# Mutations in a minibinder against a bacterial DUF7660 domain-containing protein

The target was a bacterial DUF7660 domain-containing protein.

Target sequence: MELHDLLDQVNDDQTFLRFARALMANRAATSPNGMDWQNNTIEGFLESAIAWAEDSEFGISQGLQPSNSWQQFAAFLYCGKIYE

Starting binder sequence: MSVKTMVRVLLRVLEELGRVFPLTLDQALEVIEILFAFFRRISGEEEEDESEEEIVERAKEEVRRRFQ

All structures and changes in binding described here were predicted computationally, and none was measured in the laboratory.

## L10V/L25V/E33R/F36L

When L10V/L25V/E33R/F36L was applied to the starting binder, predicted binding went down. The mutations shrank one hydrophobic side chain in helix 1 and two in helix 2, and reversed the charge at position 33. Neither design could be placed reliably on the target, so contacts could not explain the difference. The starting binder remained the parent for further mutation.

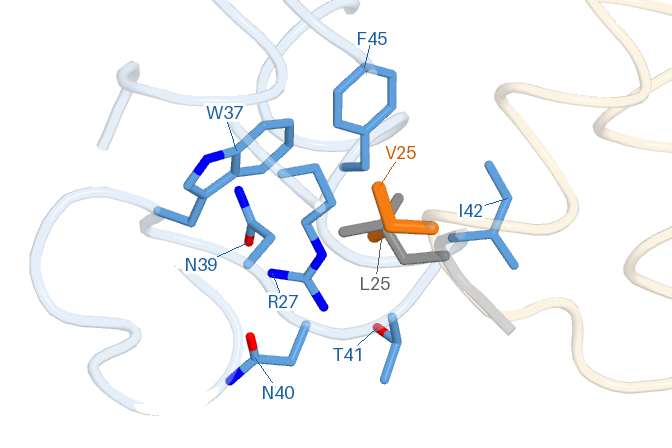
L25V near target Arg27, Trp37, Ile42 and Phe45, with the old side chain in gray, the new one in orange and target residues in blue. Here and below, any dashes link polar atoms that lie close in one sampled model; some don't hold up in repeat predictions, and the text doesn't count them.

## K4L/L25H

In silico, K4L/L25H lowered affinity for the target. It removed a positive charge from helix 1 and put a polar ring in place of a helix 2 leucine. Like the parent, the mutant had no well-defined binding mode, and it was discarded.

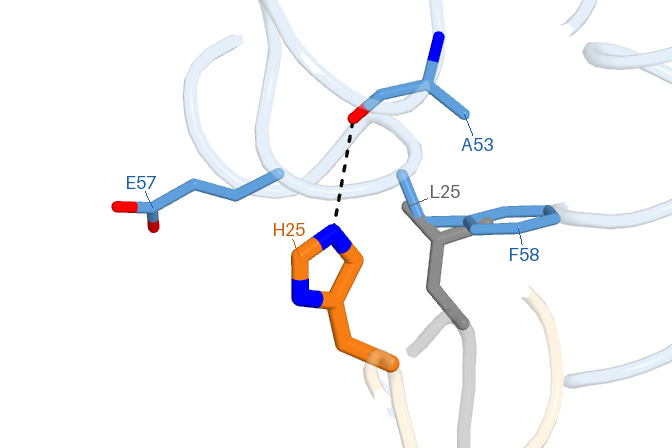
L25H near target Ala53, Glu57 and Phe58, with the parent superimposed on the mutant's pose.

## L23R/L29K/F36Y/R40E

L23R/L29K/F36Y/R40E was expected to weaken binding. Leucines in a binder loop and in helix 2 became positively charged residues, position 36 gained a hydroxyl, and position 40 reversed its charge. The binder's placement remained uncertain, leaving the cause unresolved, and the parent was kept.

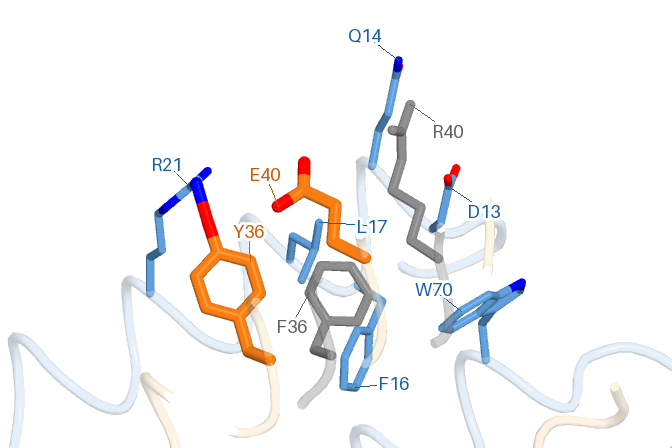
F36Y/R40E with target Asp13, Phe16, Leu17 and Trp70.

## L10Y

With L10Y applied to the binder, predicted binding went up sharply. The binder now adopted a well-defined pose, in which Tyr10 of helix 1 lay against target Phe73 and Leu77. The longer, aromatic side chain probably filled this hydrophobic patch better than leucine or the valine tried earlier. As the only change, L10Y accounted for the gain, and the mutant became the parent.

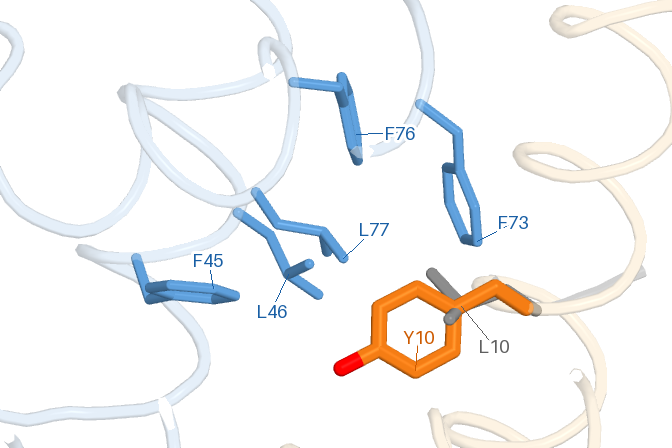
L10Y with target Phe45, Leu46, Phe73, Phe76 and Leu77.

## L11M/L29S

In silico, L11M/L29S greatly lowered affinity. In the parent, Leu11 of helix 1 contacted target Leu46, and Leu29 of helix 2 rested against target Arg27 and Phe45. The mutant had no reliable pose and was dropped. Serine was probably too small and polar to replace that leucine, although the methionine may also have contributed.

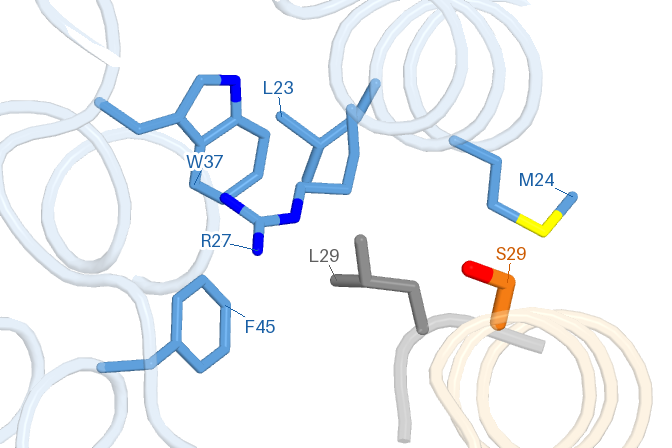
L29S near target Met24, Arg27, Trp37 and Phe45, with the mutant superimposed on the parent's pose.

## L29V/F36L

L29V/F36L was expected to weaken binding severely. Both mutations shrank helix 2 side chains at the interface: Leu29 had met target Arg27 and Phe45, while Phe36 had spanned target Asp13, Phe16, Leu17 and Trp70. The mutant could not be placed with confidence, suggesting that hydrophobic character alone was insufficient at one or both sites. It was not retained.

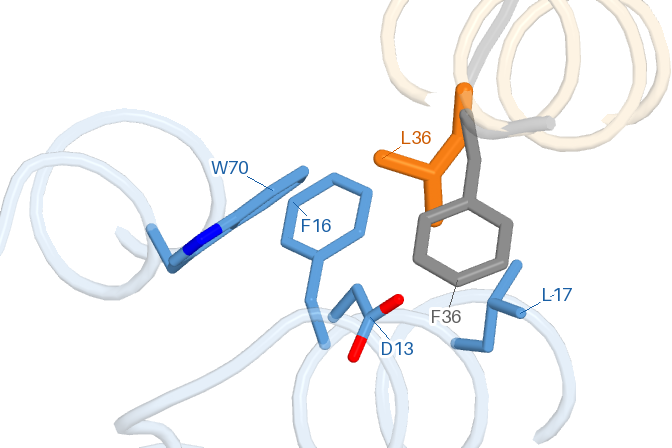
F36L with target Asp13, Phe16, Leu17 and Trp70.

## M1Q/K4Q/L11Y/E30N

When M1Q/K4Q/L11Y/E30N was introduced, computed binding fell steeply. In the parent, Met1 made a backbone hydrogen bond to target Ser69, Lys4 contacted target Phe58, Leu11 contacted target Leu46, and Glu30 grazed target Met24. The mutant sat differently, with Gln1 against target Trp70 and no persistent contact from the other three new residues. A bulky tyrosine at position 11 may have been incompatible with the original arrangement, but its effect was not isolated. The parent was unchanged.

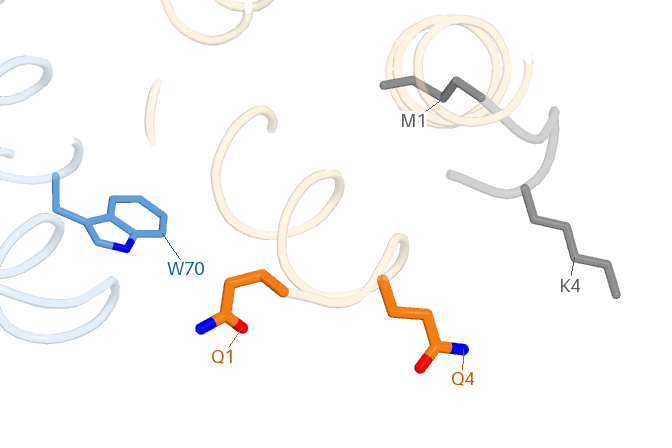
M1Q/K4Q with target Trp70, with the parent superimposed on the mutant's pose.

## V3N/L23A/L29I/R40H

In silico, V3N/L23A/L29I/R40H caused a large loss of affinity. Binder Val3 had nestled against target Phe58, Gln72 and Phe73, a largely aromatic site that would be expected to suit asparagine poorly. Binder Leu23 had contacted target Ile42, Leu29 had met target Arg27 and Phe45, and Arg40 had formed a salt bridge with target Asp13, which a shorter, mostly neutral histidine would struggle to keep. Any of these changes could have cost the mutant its defined pose, and none was carried forward.

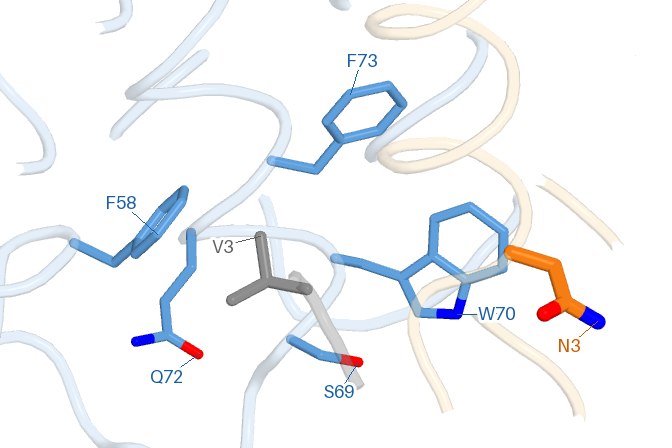
V3N near target Phe58, Ser69, Gln72 and Phe73, with the mutant superimposed on the parent's pose.

## G18D/A37E

G18D/A37E was expected to improve binding. Neither position 18 in helix 1 nor position 37 in helix 2 touched the target consistently, before or after mutation. Elsewhere, binder Leu29 gained a contact with target Trp37. The added negative charges may have acted indirectly, but the contacts did not show how. This mutant became the parent, carrying L10Y with it.

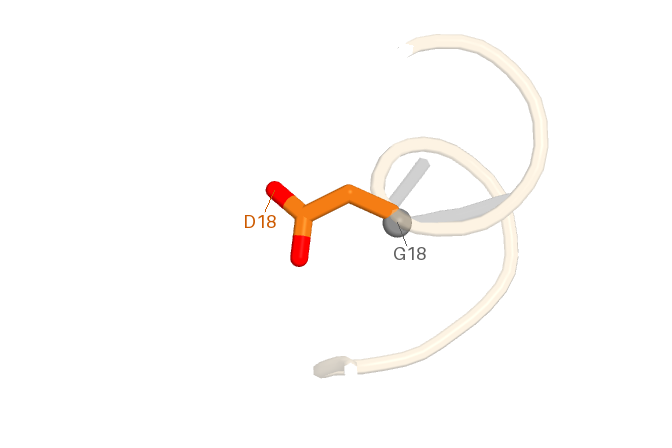
G18D, with no target residue near enough to be drawn.

## V7A/L11A/F21R/F36G

With V7A/L11A/F21R/F36G applied, predicted binding rose greatly. In helix 1, Ala7 kept the valine's contacts with target Phe58 and Phe76 but not Phe73, and Ala11 still reached target Leu46. Loop position 21 made no lasting contact as either phenylalanine or arginine. In helix 2, Gly36 only brushed target Phe16, Leu17 and Trp70, where Phe36 had packed against all three and Asp13.

The surrounding interface also shifted. Binder Met6, Tyr10 and Leu14 gained contacts with target Ser69, Leu46 and Ile42, respectively, while binder Leu23, Glu33 and Phe39 lost those with target Ile42, Leu17 and Trp70. Smaller side chains may have let helix 1 settle more snugly, although no single mutation could be credited. All four were carried into the new parent.

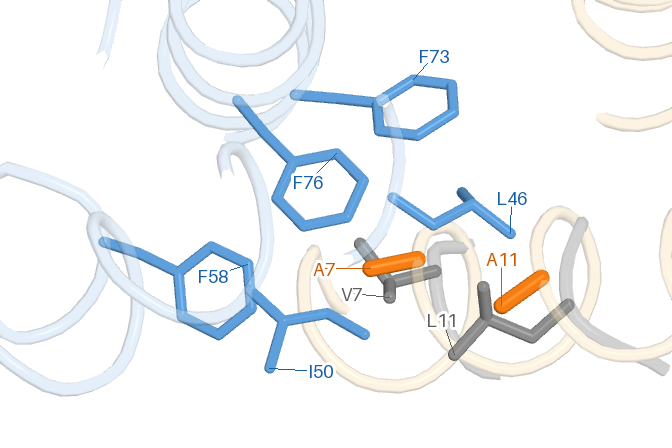
V7A/L11A with target Leu46, Ile50, Phe58, Phe73 and Phe76.

## K4S/M6Q/L14Q/L25T

In silico, K4S/M6Q/L14Q/L25T sharply reduced affinity. In helix 1 of the parent, Lys4 contacted target Phe58, Met6 met target Ser69, Trp70 and Phe73, and Leu14 met target Ile42 and Leu46. Leu25 of helix 2 sat among target Arg27, Trp37, Asn40, Ile42 and Phe45. Shorter or more polar replacements probably removed too much nonpolar surface from these sites. The mutant lacked a dependable pose and was set aside.

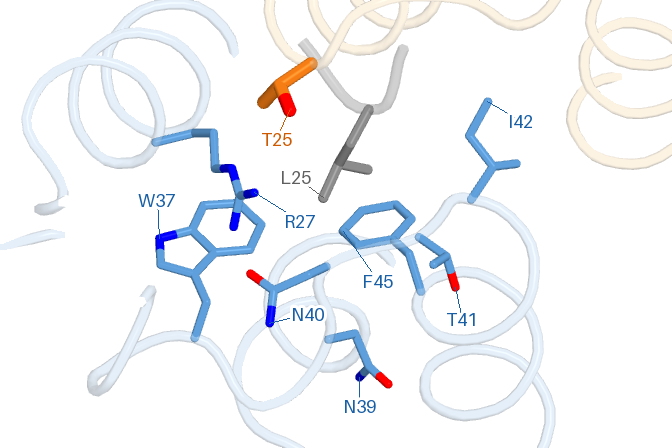
L25T near target Arg27, Trp37, Asn40, Ile42 and Phe45, with the mutant superimposed on the parent's pose.

## K4E/E37K

K4E/E37K was expected to leave binding about as it was. Despite the charge reversals, binder position 4 stayed against target Phe58, and position 37 kept the contact with target Leu17 that it now had in the parent. Binder Ile32 gained a contact with target Ala20. Both lysine and glutamate can pack through their methylene groups, which may explain the tolerance, though opposing effects could also have cancelled. The parent was retained.

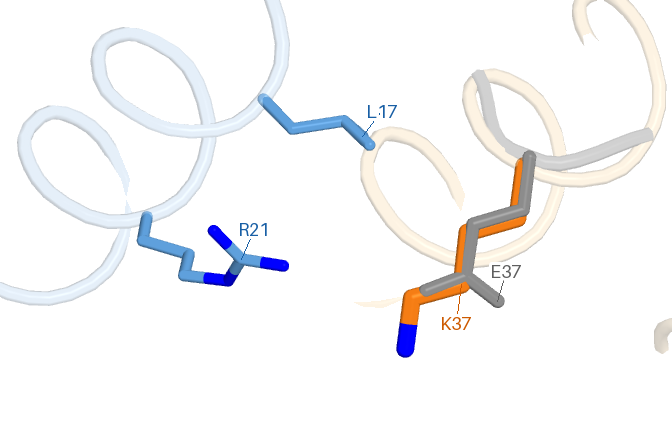
E37K with target Leu17 and Arg21.

## A7S/E33D

When A7S/E33D was applied, modelled binding dropped by a wide margin. Binder Ser7 contacted target Phe58 and Phe76 as alanine had. Binder Asp33 kept the salt bridge to target Arg21 but lost the longer glutamate's packing against it, and binder Leu25 lost contact with target Ile42. A hydroxyl beside two aromatic rings and a shortened acidic side chain were both plausible costs, but these modest contact changes did not fully explain so large a loss. Neither mutation was kept.

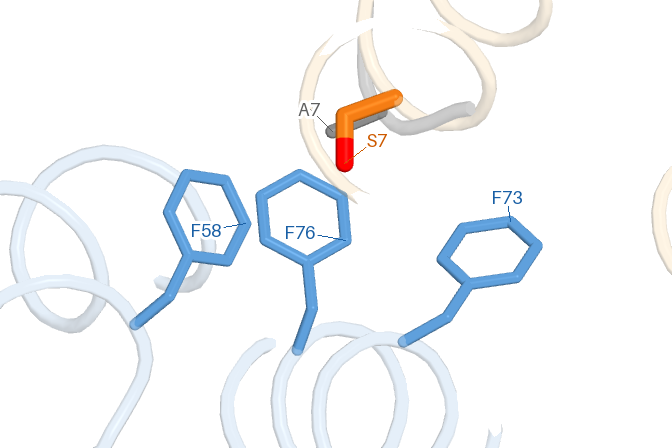
A7S with target Phe58, Phe73 and Phe76.

## G36L

In silico, G36L lowered affinity greatly. Leucine packed against target Phe16, Leu17 and Trp70, which glycine had only skimmed. Binder Ala7 also gained a contact with target Phe73, as did binder Asp18 and Leu23 with target Ile42. However, binder Met1 and Met6 lost their hydrogen bond and packing, respectively, with target Ser69, and binder Tyr10 lost target Leu46.

The latter two contacts had first appeared in the mutant that introduced Gly36. Bulk at this position therefore seemed to shift the binder away from a better fit along helix 1, even as it added contacts locally. The parent kept its glycine.

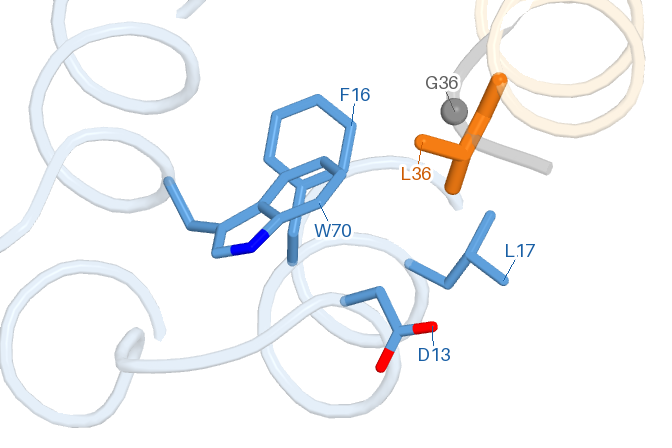
G36L with target Asp13, Phe16, Leu17 and Trp70.

## A7K/E33D

A7K/E33D was expected to weaken binding substantially. Binder Ala7 had faced target Phe58 and Phe76, and Glu33 had paired with target Arg21, but the mutant had no clear binding mode and was rejected. A long, charged lysine probably fitted the aromatic site poorly. Because E33D was also present in the A7S mutant, it could have contributed to both losses.

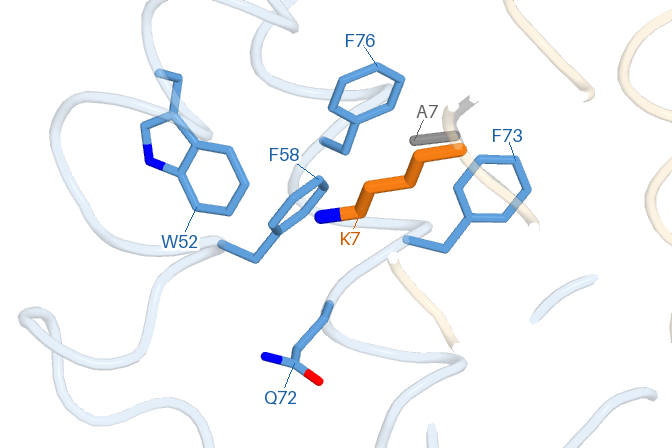
A7K near target Trp52, Phe58, Phe73 and Phe76, with the mutant superimposed on the parent's pose.

## A11Y/L25H

With A11Y/L25H in the binder, predicted binding went down steeply. Ala11 had contacted target Leu46, and Leu25 had occupied the site formed by target Arg27, Trp37, Asn40, Ile42 and Phe45. The mutant could not be positioned reliably. Tyrosine may have crowded the first site, and histidine may have been too polar for the second. Both residues had appeared in earlier unfavorable mutants, but never alone. The parent was kept.

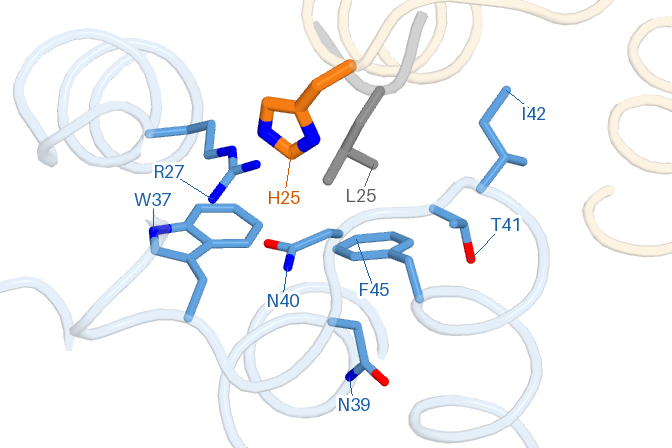
L25H with target Arg27, Trp37, Asn40, Ile42 and Phe45.

## K4W/M6Y/L23W/I32W

In silico, K4W/M6Y/L23W/I32W strongly reduced affinity. In the parent, Lys4 met target Phe58, Met6 met target Ser69, Trp70 and Phe73, Leu23 lightly touched target Ile42, and Ile32 lay against target Phe16 and Leu77. With four large aromatic residues in their place, no convincing pose emerged, possibly because one or more overfilled the interface. The mutant was discarded.

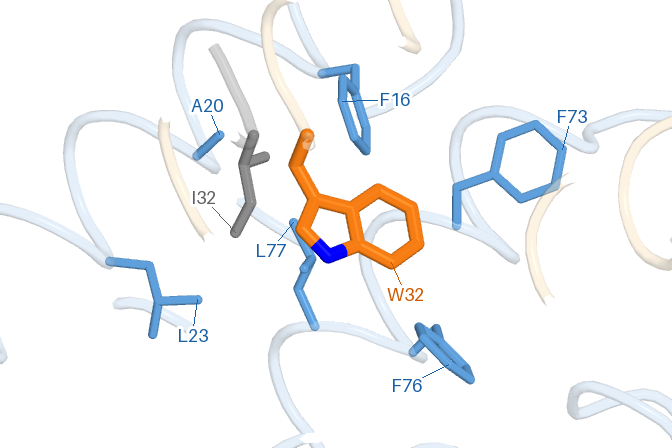
I32W with target Phe16, Ala20, Leu23, Phe73, Phe76 and Leu77.

## The final design and what the predictions favored

The best design combined L10Y, G18D/A37E and V7A/L11A/F21R/F36G. It was predicted to bind far better than the starting binder, with a confidently modelled interface.

Final binder sequence: MSVKTMARVYARVLEELDRVRPLTLDQALEVIEILGEFFRRISGEEEEDESEEEIVERAKEEVRRRFQ

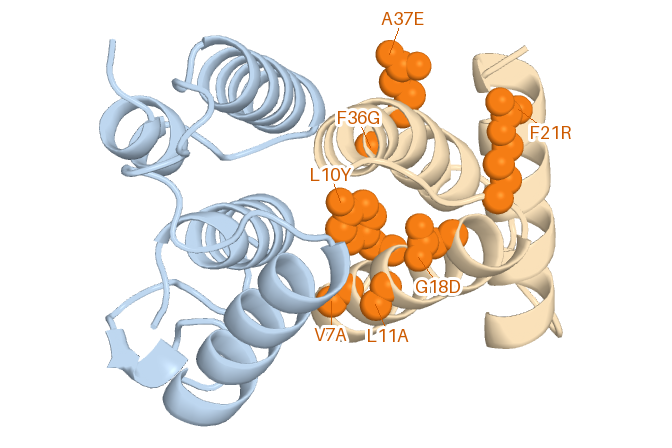
The final complex, with the target in pale blue, the binder in pale orange and side chains that differ from the start as orange spheres.

The predictions favored two helices presenting a mostly hydrophobic face with carefully sized side chains. Single mutations gave the clearest evidence: tyrosine was preferred to leucine at binder position 10, against target Leu46, Phe73 and Leu77, and glycine to leucine at position 36, opposite target Phe16, Leu17 and Trp70.

The other preferences rested on combined mutations and were less certain. In helix 1, the predictions favored alanines at positions 7 and 11, with nonpolar Val3, Met6 and Leu14 covering a target surface that included Phe58, Trp70, Phe73, Ile42 and Leu46. In helix 2, they favored leucines at 25 and 29 beside target Trp37 and Phe45, and isoleucine at 32 against target Phe16 and Leu77. Binder Glu33 and Arg40 supplied salt bridges to target Arg21 and Asp13, while positions 4 and 37 tolerated a paired charge swap. The predictions argued against polar replacements on the hydrophobic face, shorter side chains at the salt bridges, bulk at positions 7, 11 or 36, and several large aromatic residues added at once.